# Mutating a nanobody against a DUF86 domain-containing protein

The target is a DUF86 domain-containing protein from the Rhizobium/Agrobacterium group.

Target sequence: MTTQGPVYYLDRMQKAADEACLFVRGMNGAAFAGNKLVQSAVAYSLCVIGAAAVELLEKHPEFEPEHPEVRWNELRDMGKRLLFDEASMGVEDLWTAVAHAVPELLSQLEAIRHWRAEGE

Starting nanobody, numbered sequentially along the chain: QLQLVESGGGLVQAGGSMRLSCAASGTSDNWIRGWHRQAPGKQRELVARIVQLLSAYDDSVKGRFTISRDNTKNTVYLQMNSLKVEDTAVYYCAATEPTPYSYLGIKTYWGQGTQVTVSS

Co-folded model of the target and the binder:
């Protein structure tokens, strides 16, 4: 079993977050609400983000207290909800996640990578 | 060609334990794996799912069942404890290709099923 450094899991989170944003590029909430294919793709990406976050924290438990700005519990809970039942998040909640929470997460991930590159 | 092979079913007394296994050929470890069950005269229902280290359960089995996996064997397990007569069903394992379309049911593969019978 290969254990990777934190950057490996952060990259997986960022990739899924970037894809979610790509899927909704140019959409507003009304367009999103009318597109079940895009809704399903976003739900999948959010589940992947949650799965990567859980793996990061399992492999590198010190990471959570080092980066409290990230809403780790919310990411995990979202991933579990969507893994079991896509309908557990309504269309409005999915939109709020991809339109607001995911961009916030992307900003946080970029800042974390910057800090690590600076040796801080 | 993906193949799923369930094993471990059989007869067990109420309150007992049983472990189901689902070996897969041709998957990678980022596939969504799960267990479903179908009682006589009932619709097939989702019991548990796992992707990476993230797992989720139906409320009726939380605390009693545990899904886990062994990536070196491409095998997923369902540990069933404190079994009840109402857990009697044919149990099917499932594997879904990890794509944005996973929740649409596209590329979901099923095992042949294994009977679990819980006697009073």
């Amino acid at each position: 079993m290969t254990t990777q450094g934190p950057v490996y899991y952060l990259d997986r989170m960022q990739k899924a977050a970037d894809e979610a944003c790509l899927f909704v590029r140019g959409m507003n909430g009304a367009a999103f609400a009318g597109n079940k294919l895009v809704q399903s793709a976003v739900a999948y990406s959010l589940c992947v983000i949650g799965a990567a976050a859980v793996e990061l924290l399992e492999k590198h438990p010190e990471f959570e207290p080092e980066h409290p700005e990230v809403r780790w519990n919310e990411l995990r809970d979202m991933g579990k909800r969507l893994l079991f039942d896509e309908a557990s998040m309504g269309v409005e909640d999915l939109w709020t996640a991809v339109a607001h929470a995911v961009p916030e997460l992307l900003s946080q991930l970029e800042a974390i990578r910057h800090w690590r590159a600076e040796g801080e | 060609q993906l193949q799923l092979v369930e094993s471990g079913g059989g007869l067990v007394q109420a309150g007992g334990s049983m472990r189901l296994s689902c070996a897969a050929s041709g998957t990678s470890d980022n596939w969504i794996r799960g267990w479903h069950r179908q009682a006589p005269g009932k619709q097939r229902e989702l019991v548990a799912r796992i992707v990476q280290l993230l797992s989720a359960y139906d409320d009726s089995v939380k605390g009693r069942f545990t899904i886990s996996r062994d990536n070196t064997k491409n095998t997923v397990y369902l540990q069933m404890n404190s079994l009840k007569v109402e857990d009697t069903a044919v149990y099917y394992c499932a594997a879904t290709e990890p794509t944005p379309y996973s929740y649409l049911g596209i590329k979901t593969y099923w095992g042949q099923g294994t009977q679990v019978t819980v006697s009073s």

All structures and binding outcomes here come from computational predictions, not from measurements.

## Round 1: p.Gln52Ser

With p.Gln52Ser, predicted affinity for the target stays about the same. In the binder's CDR2, Gln52 rests against target Ala51, whereas serine makes a hydrogen bond to target Glu55. The trade appears to be even, and Gln52 stays.

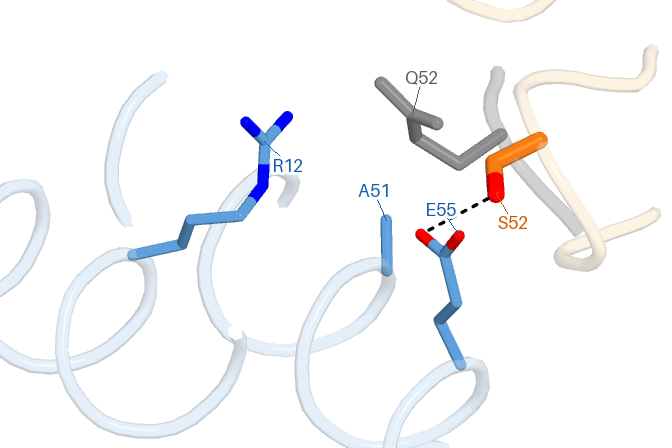
The p.Gln52Ser site, with the old side chain gray, the new one orange, and target Arg12, Ala51 and Glu55 blue. Only one of the repeated predictions is pictured each time, with dashes for its possible hydrogen bonds; the text goes by what most predictions agree on, which may be fewer bonds.

## Round 2: p.Tyr103Phe/p.Leu104Ala

Relative to the starting design, p.Tyr103Phe/p.Leu104Ala makes the modelled interaction stronger. Without its hydroxyl, the ring at CDR3 position 103 gives up a hydrogen bond to the backbone of target Leu82, but it keeps target Ala43, Tyr44 and Glu86 and adds Cys47. Ala104 only grazes target Ser40, which leucine had pressed against and which now hydrogen-bonds to binder Ser102. Binder Tyr101 shifts from target Leu37 to Phe23.

A less polar ring may suit this site, though this round cannot separate the mutations. Both carry forward.

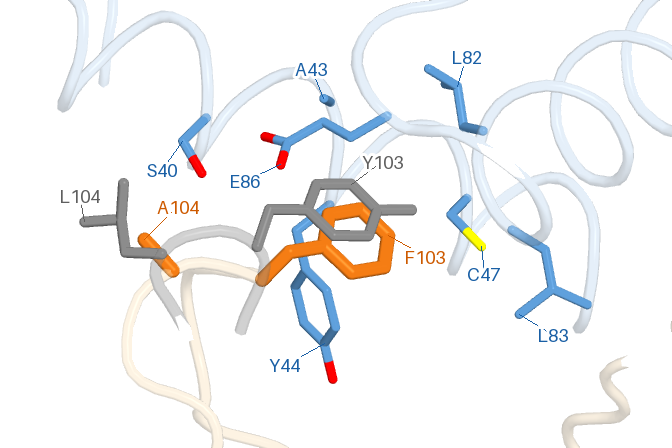
The p.Tyr103Phe/p.Leu104Ala pair with target Ser40, Tyr44, Cys47 and Leu82.

## Round 3: p.Arg49Val/p.Ser55Met

When introduced into this binder, p.Arg49Val/p.Ser55Met is predicted to impair binding severely. In CDR2, Arg49 lies against target Leu83 and hydrogen-bonds to its backbone, while Ser55 only brushes target Lys80 and Leu83. The variant cannot be placed reliably on the target. A valine side chain cannot supply that hydrogen bond, but the larger methionine could also be responsible. Neither is kept.

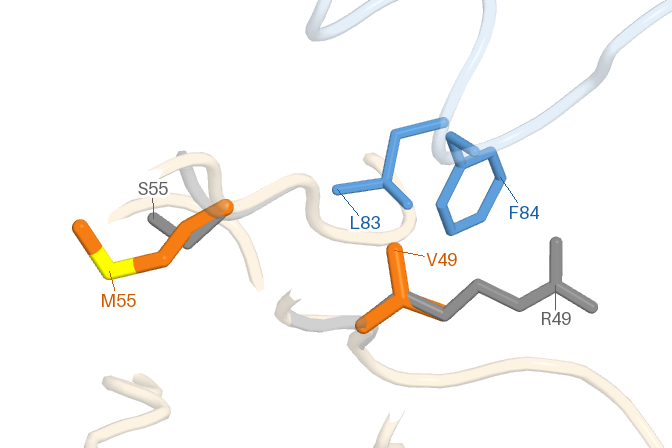
The p.Arg49Val/p.Ser55Met variant laid onto the earlier pose, beside target Leu83 and Phe84.

## Round 4: p.Leu53Glu/p.Phe103Gly

One would expect the p.Leu53Glu/p.Phe103Gly variant to bind far more weakly than the best design so far. Binder Leu53 sits against target Glu55 and Glu58, where another negative charge could be repelled, and glycine removes the ring that meets target Tyr44 and Cys47. With no dependable model of this complex, either explanation remains an inference. The pair is dropped.

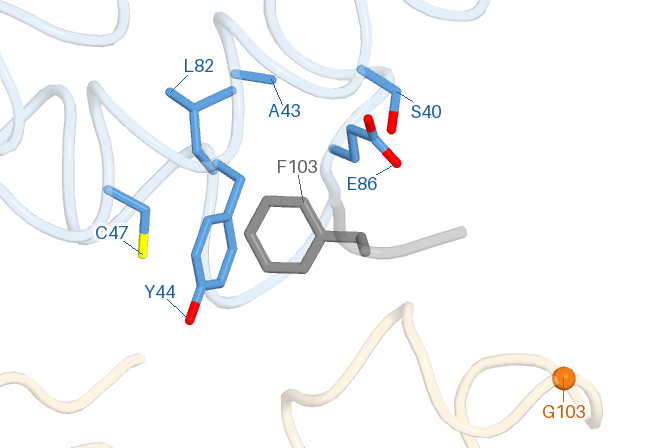
The p.Phe103Gly mutation overlaid on the earlier pose, with target Ala43, Tyr44, Cys47 and Glu86.

## Round 5: p.Thr99Phe

The p.Thr99Phe variant is a weaker predicted binder than the best design so far. In CDR3, Thr99 hydrogen-bonds through its backbone to target Tyr44. Phenylalanine replaces that bond with packing against target Leu37, Ala41 and Tyr44, while binder Tyr101, Ser102 and Phe103 lose their links to target Phe23, Ser40 and Ala43, respectively. The new ring seems to unsettle the loop, and Thr99 stays.

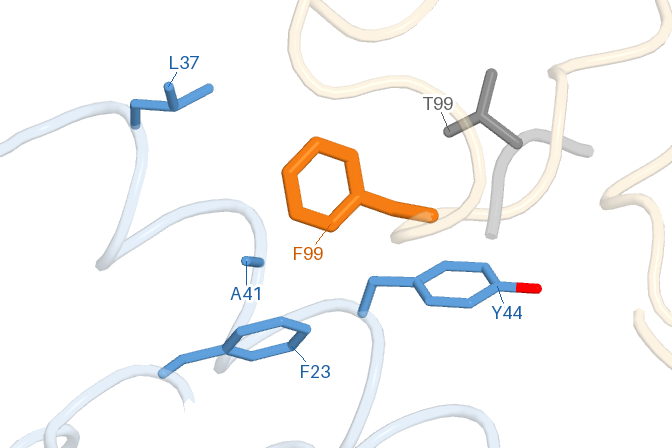
The p.Thr99Phe site with target Phe23, Leu37, Ala41 and Tyr44.

## Round 6: p.Leu54Ile/p.Phe103Val

With p.Leu54Ile/p.Phe103Val, affinity is expected to fall sharply. Leu54, in CDR2, nestles among target Ala51, Gly79, Lys80 and Leu83, while binder Phe103 covers the patch around target Tyr44. No trustworthy binding arrangement emerges for the variant. Both replacements branch close to the backbone, and valine lacks the ring's reach, so shape may matter as well as hydrophobicity. Neither carries forward.

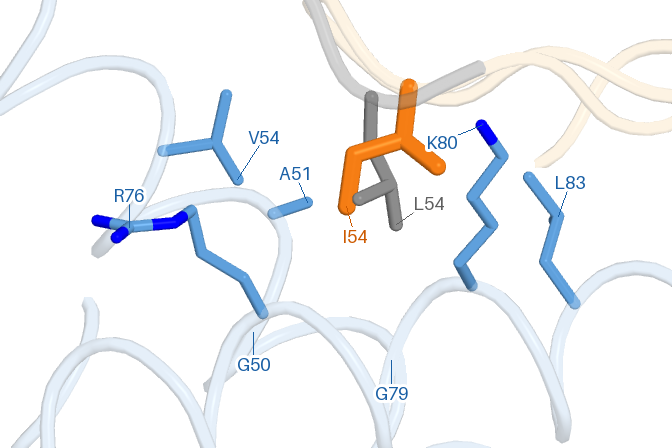
The p.Leu54Ile site with target Ala51, Gly79, Lys80 and Leu83.

## Round 7: p.Val51Leu

Relative to the best design so far, p.Val51Leu strengthens the computed interaction. Valine at this CDR2 position touches only target Leu83, whereas leucine also reaches Cys47, Val48 and Ala51. The longer side chain probably fills hydrophobic space that valine leaves open.

Among other shifts, binder Ile32 meets target Tyr44, binder Gln52 trades a hydrogen bond to target Arg12 for contact with Ala51, and binder Ala56 leaves target Lys80. Leu51 is kept.

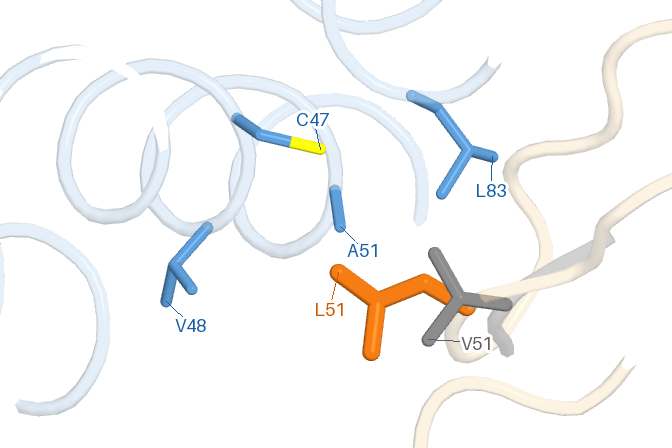
The p.Val51Leu site with target Cys47, Val48, Ala51 and Leu83.

## Round 8: p.Gln52Asp

Introducing p.Gln52Asp has essentially no effect on predicted binding. In this design, binder Gln52 touches target Ala51 and hydrogen-bonds to Glu55. Aspartate forms a salt bridge with target Arg12 but also brings its negative charge close to Glu55. Attraction and repulsion plausibly cancel, and Gln52 remains.

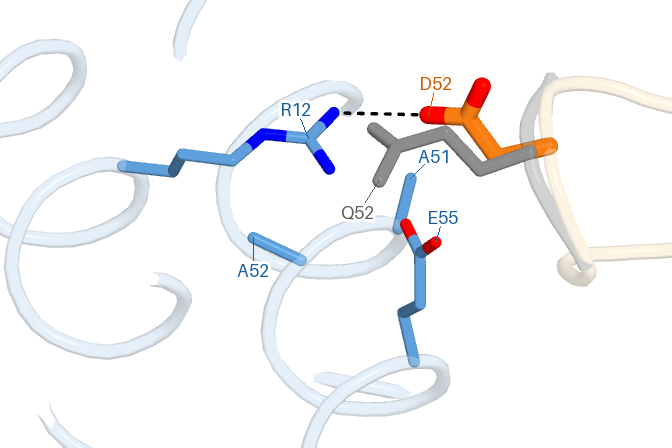
The p.Gln52Asp site with target Arg12, Ala51 and Glu55.

## Round 9: p.Leu51Gly

One would expect the p.Leu51Gly variant to bind much more weakly than the best design so far. Glycine has no side chain to offer target Cys47, Val48, Ala51 and Leu83, and the variant's position on the target is uncertain. An emptied hydrophobic patch or a floppier CDR2 could explain the loss. Leu51 stays.

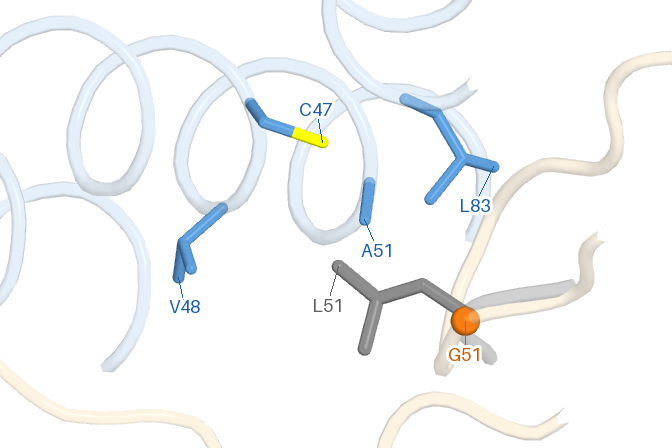
The p.Leu51Gly variant laid onto the earlier pose, with target Cys47, Val48, Ala51 and Leu83.

## Round 10: p.Asp58Tyr

The p.Asp58Tyr variant is about equal to the best design so far in modelled binding. Aspartate and tyrosine at this CDR2 position both lean on target Phe84. The aromatic ring finds no additional partner, which may be why it brings no benefit. Asp58 is retained.

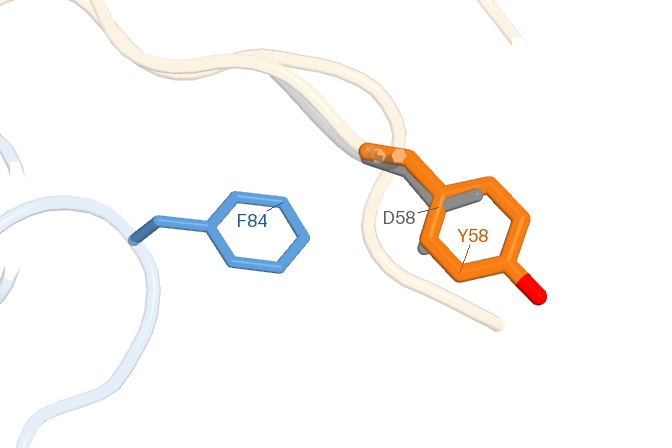
The p.Asp58Tyr site beside target Phe84.

## Round 11: p.Pro100Trp

With p.Pro100Trp, affinity is expected to stay put. Pro100, in CDR3, fits against target Phe23 and Ala41, while tryptophan merely skims Tyr44. Other contacts slip too, including binder Tyr101 with target Leu37, although binder Ala56 regains target Lys80. The contacts do not explain why so little changes overall. Pro100 stays.

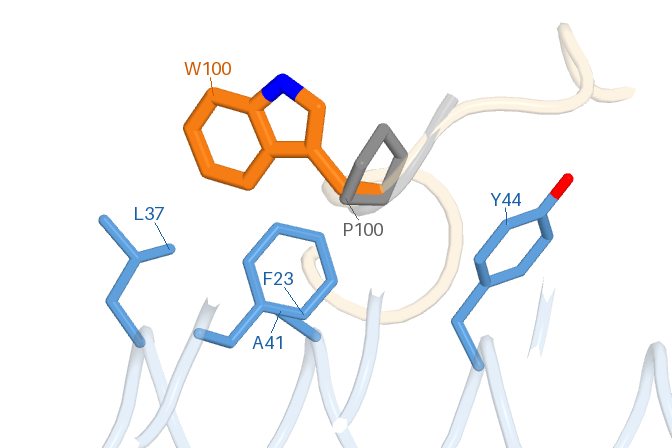
The p.Pro100Trp site with target Phe23, Leu37, Ala41 and Tyr44.

## Round 12: p.Ala104Leu

Compared with the best design so far, p.Ala104Leu makes the predicted interaction stronger. Alanine has no lasting contact with the target, and restoring the original leucine recovers the packing against target Ser40. Binder Gln52 gains a hydrogen bond to target Arg12 and binder Ala56 meets target Lys80, while binder Ile32 leaves target Tyr44.

Leu104 carries forward. This suggests that Phe103 drove the gain in round 2, although position 51 has changed since then.

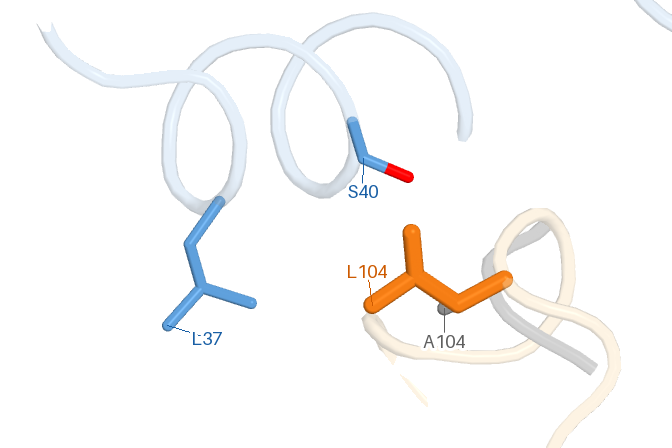
The p.Ala104Leu site with target Leu37 and Ser40.

## Round 13: p.Leu51Val/p.Leu54Ile

When introduced into this binder, p.Leu51Val/p.Leu54Ile greatly impairs computed binding. Val51 keeps target Leu83 but no longer reaches Val48 or Ala51. Ile54 retains leucine's partners and adds target Val54, while binder Gln52 loses target Ala51.

Undoing round 7 probably accounts for some of the drop, and isoleucine may fit poorly despite its added contact, but their shares are unresolved. Both leucines stay.

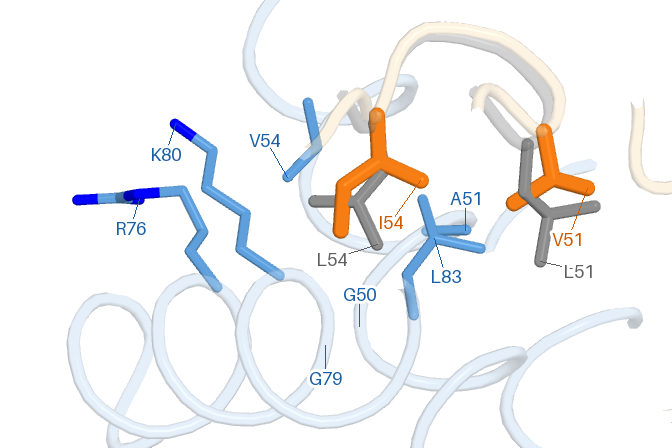
The p.Leu51Val/p.Leu54Ile pair with target Ala51, Val54, Lys80 and Leu83.

## Round 14: p.Phe103Gly

One would expect the p.Phe103Gly variant to bind more weakly than the best design so far. The binder's ring lies against target Ala43, Tyr44, Cys47, Leu82 and Glu86, whereas glycine makes only glancing contact with Ser40, Tyr44 and Glu86. Binder Pro98 and Pro100 settle against target Tyr44, apparently without making up the difference. Phe103 stays.

The loss is milder than in round 4, hinting that p.Leu53Glu did harm of its own there, albeit in a different background.

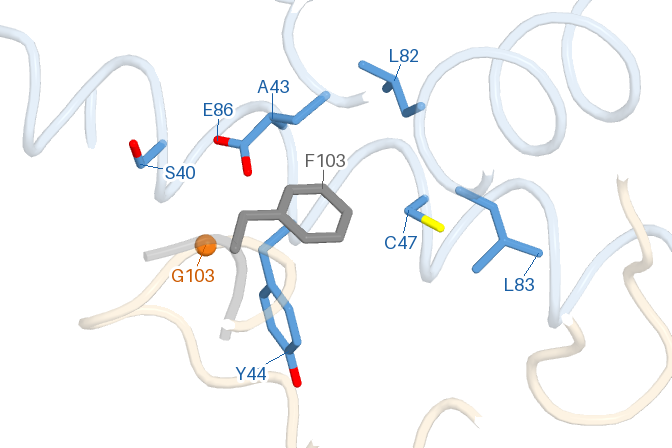
The p.Phe103Gly site with target Ala43, Tyr44, Cys47, Leu82 and Glu86.

## Round 15: p.Arg49Tyr

The p.Arg49Tyr variant is predicted to be a far weaker binder than the best design so far. It yields no reliable complex, so its contacts are unknown. A rigid ring probably cannot reproduce the way arginine both lies against target Leu83 and hydrogen-bonds to its backbone. Arg49 is kept.

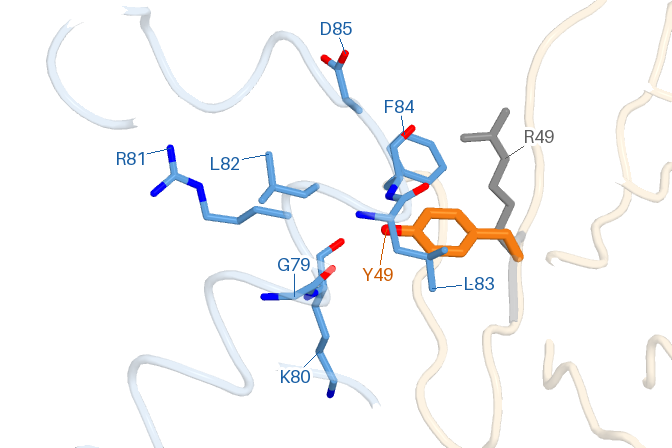
The p.Arg49Tyr variant overlaid on the earlier pose, with target Leu82, Leu83 and Phe84.

## Round 16: p.Leu54Trp

With p.Leu54Trp, modelled affinity drops steeply. Tryptophan keeps leucine's partners and adds target Gly50 and Val54, but binder Ile32 and Leu51 both lose contact with target Leu83. The bulky ring may prop its neighbors away from the surface, so reaching more residues need not mean a better fit. Leu54 remains.

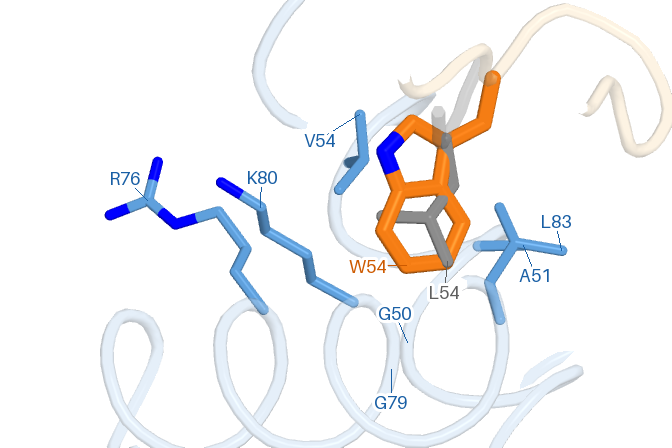
The p.Leu54Trp site with target Gly50, Ala51, Val54, Gly79 and Leu83.

## Round 17: p.Ala56Trp

Relative to the best design so far, p.Ala56Trp makes the predicted interaction much weaker. The small CDR2 alanine tucks against target Lys80, Leu83 and Phe84. The variant finds no convincing placement, most likely because there is too little room for tryptophan. Ala56 stays.

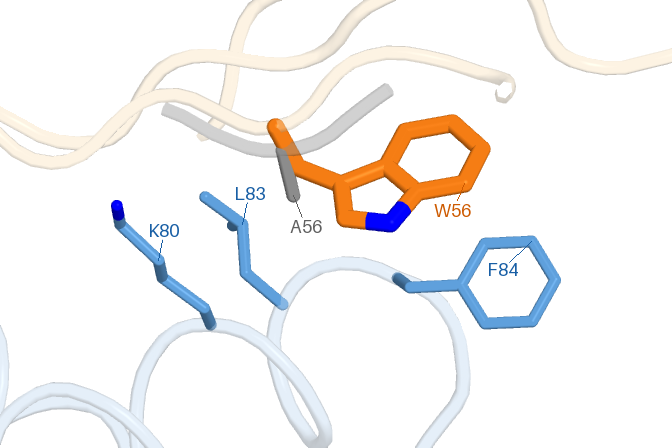
The p.Ala56Trp site with target Lys80, Leu83 and Phe84.

## Round 18: p.Pro98Phe/p.Pro100Ser

Introducing p.Pro98Phe/p.Pro100Ser into CDR3 is expected to impair binding. Pro98 hardly reaches target Tyr44, whereas phenylalanine presses against Tyr44, Cys47 and Val48. Both new residues also hydrogen-bond through their backbones to Tyr44. However, position 100 gives up target Phe23 and Ala41, binder Ser102 leaves Tyr44, and binder Gln52 loses its bond to target Glu55.

Removing both prolines may loosen the loop enough to outweigh the new contacts. Neither mutation is kept.

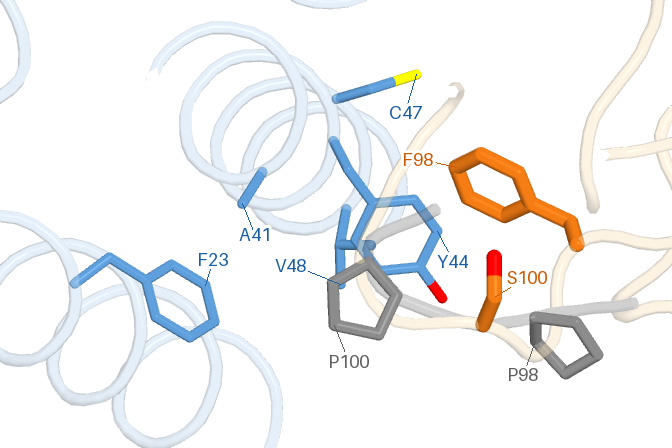
The p.Pro98Phe/p.Pro100Ser pair with target Phe23, Ala41, Tyr44, Cys47 and Val48.

## The final design: p.Val51Leu/p.Tyr103Phe

The best design overall comes from round 12 and differs from the start only by p.Val51Leu/p.Tyr103Phe. Its predicted binding is far better than the starting nanobody's, and its interface is modelled with confidence.

Final sequence: QLQLVESGGGLVQAGGSMRLSCAASGTSDNWIRGWHRQAPGKQRELVARILQLLSAYDDSVKGRFTISRDNTKNTVYLQMNSLKVEDTAVYYCAATEPTPYSFLGIKTYWGQGTQVTVSS

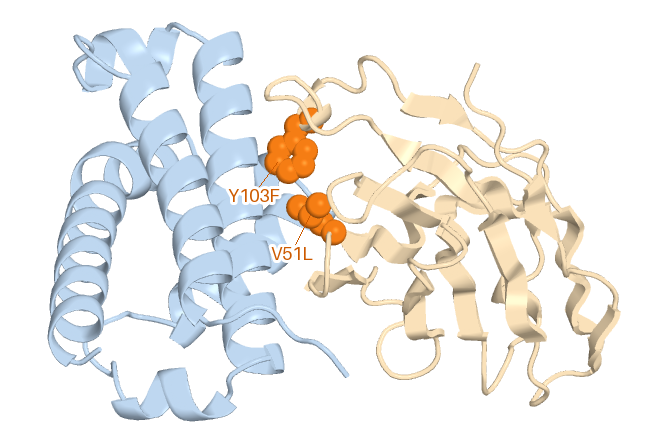
The whole final complex, with the target pale blue, the binder pale orange, and the changed side chains, Leu51 and Phe103, as orange spheres.

## What this target wants from a binder

The predictions favor a closely fitted CDR2 around target Ala51 and Leu83. On the binder, that means arginine at 49 for the hydrogen bond to the target's backbone, leucine at 51 for hydrophobic reach, leucine at 54 for its shape, and a small alanine at 56. In CDR3, they favor phenylalanine at 103 against target Tyr44 and Cys47, with leucine at 104 reaching target Ser40.

Binder positions 52 and 58 tolerate the substitutions tried, as does 100 when changed alone, but none offers a predicted gain. The models argue against glycine at 51 or 103, tryptophan at 54 or 56, tyrosine at 49, phenylalanine at 99, and the paired replacement of Pro98 and Pro100. Isoleucine at 54 and glutamate at 53 also look risky, though each appears only alongside another mutation.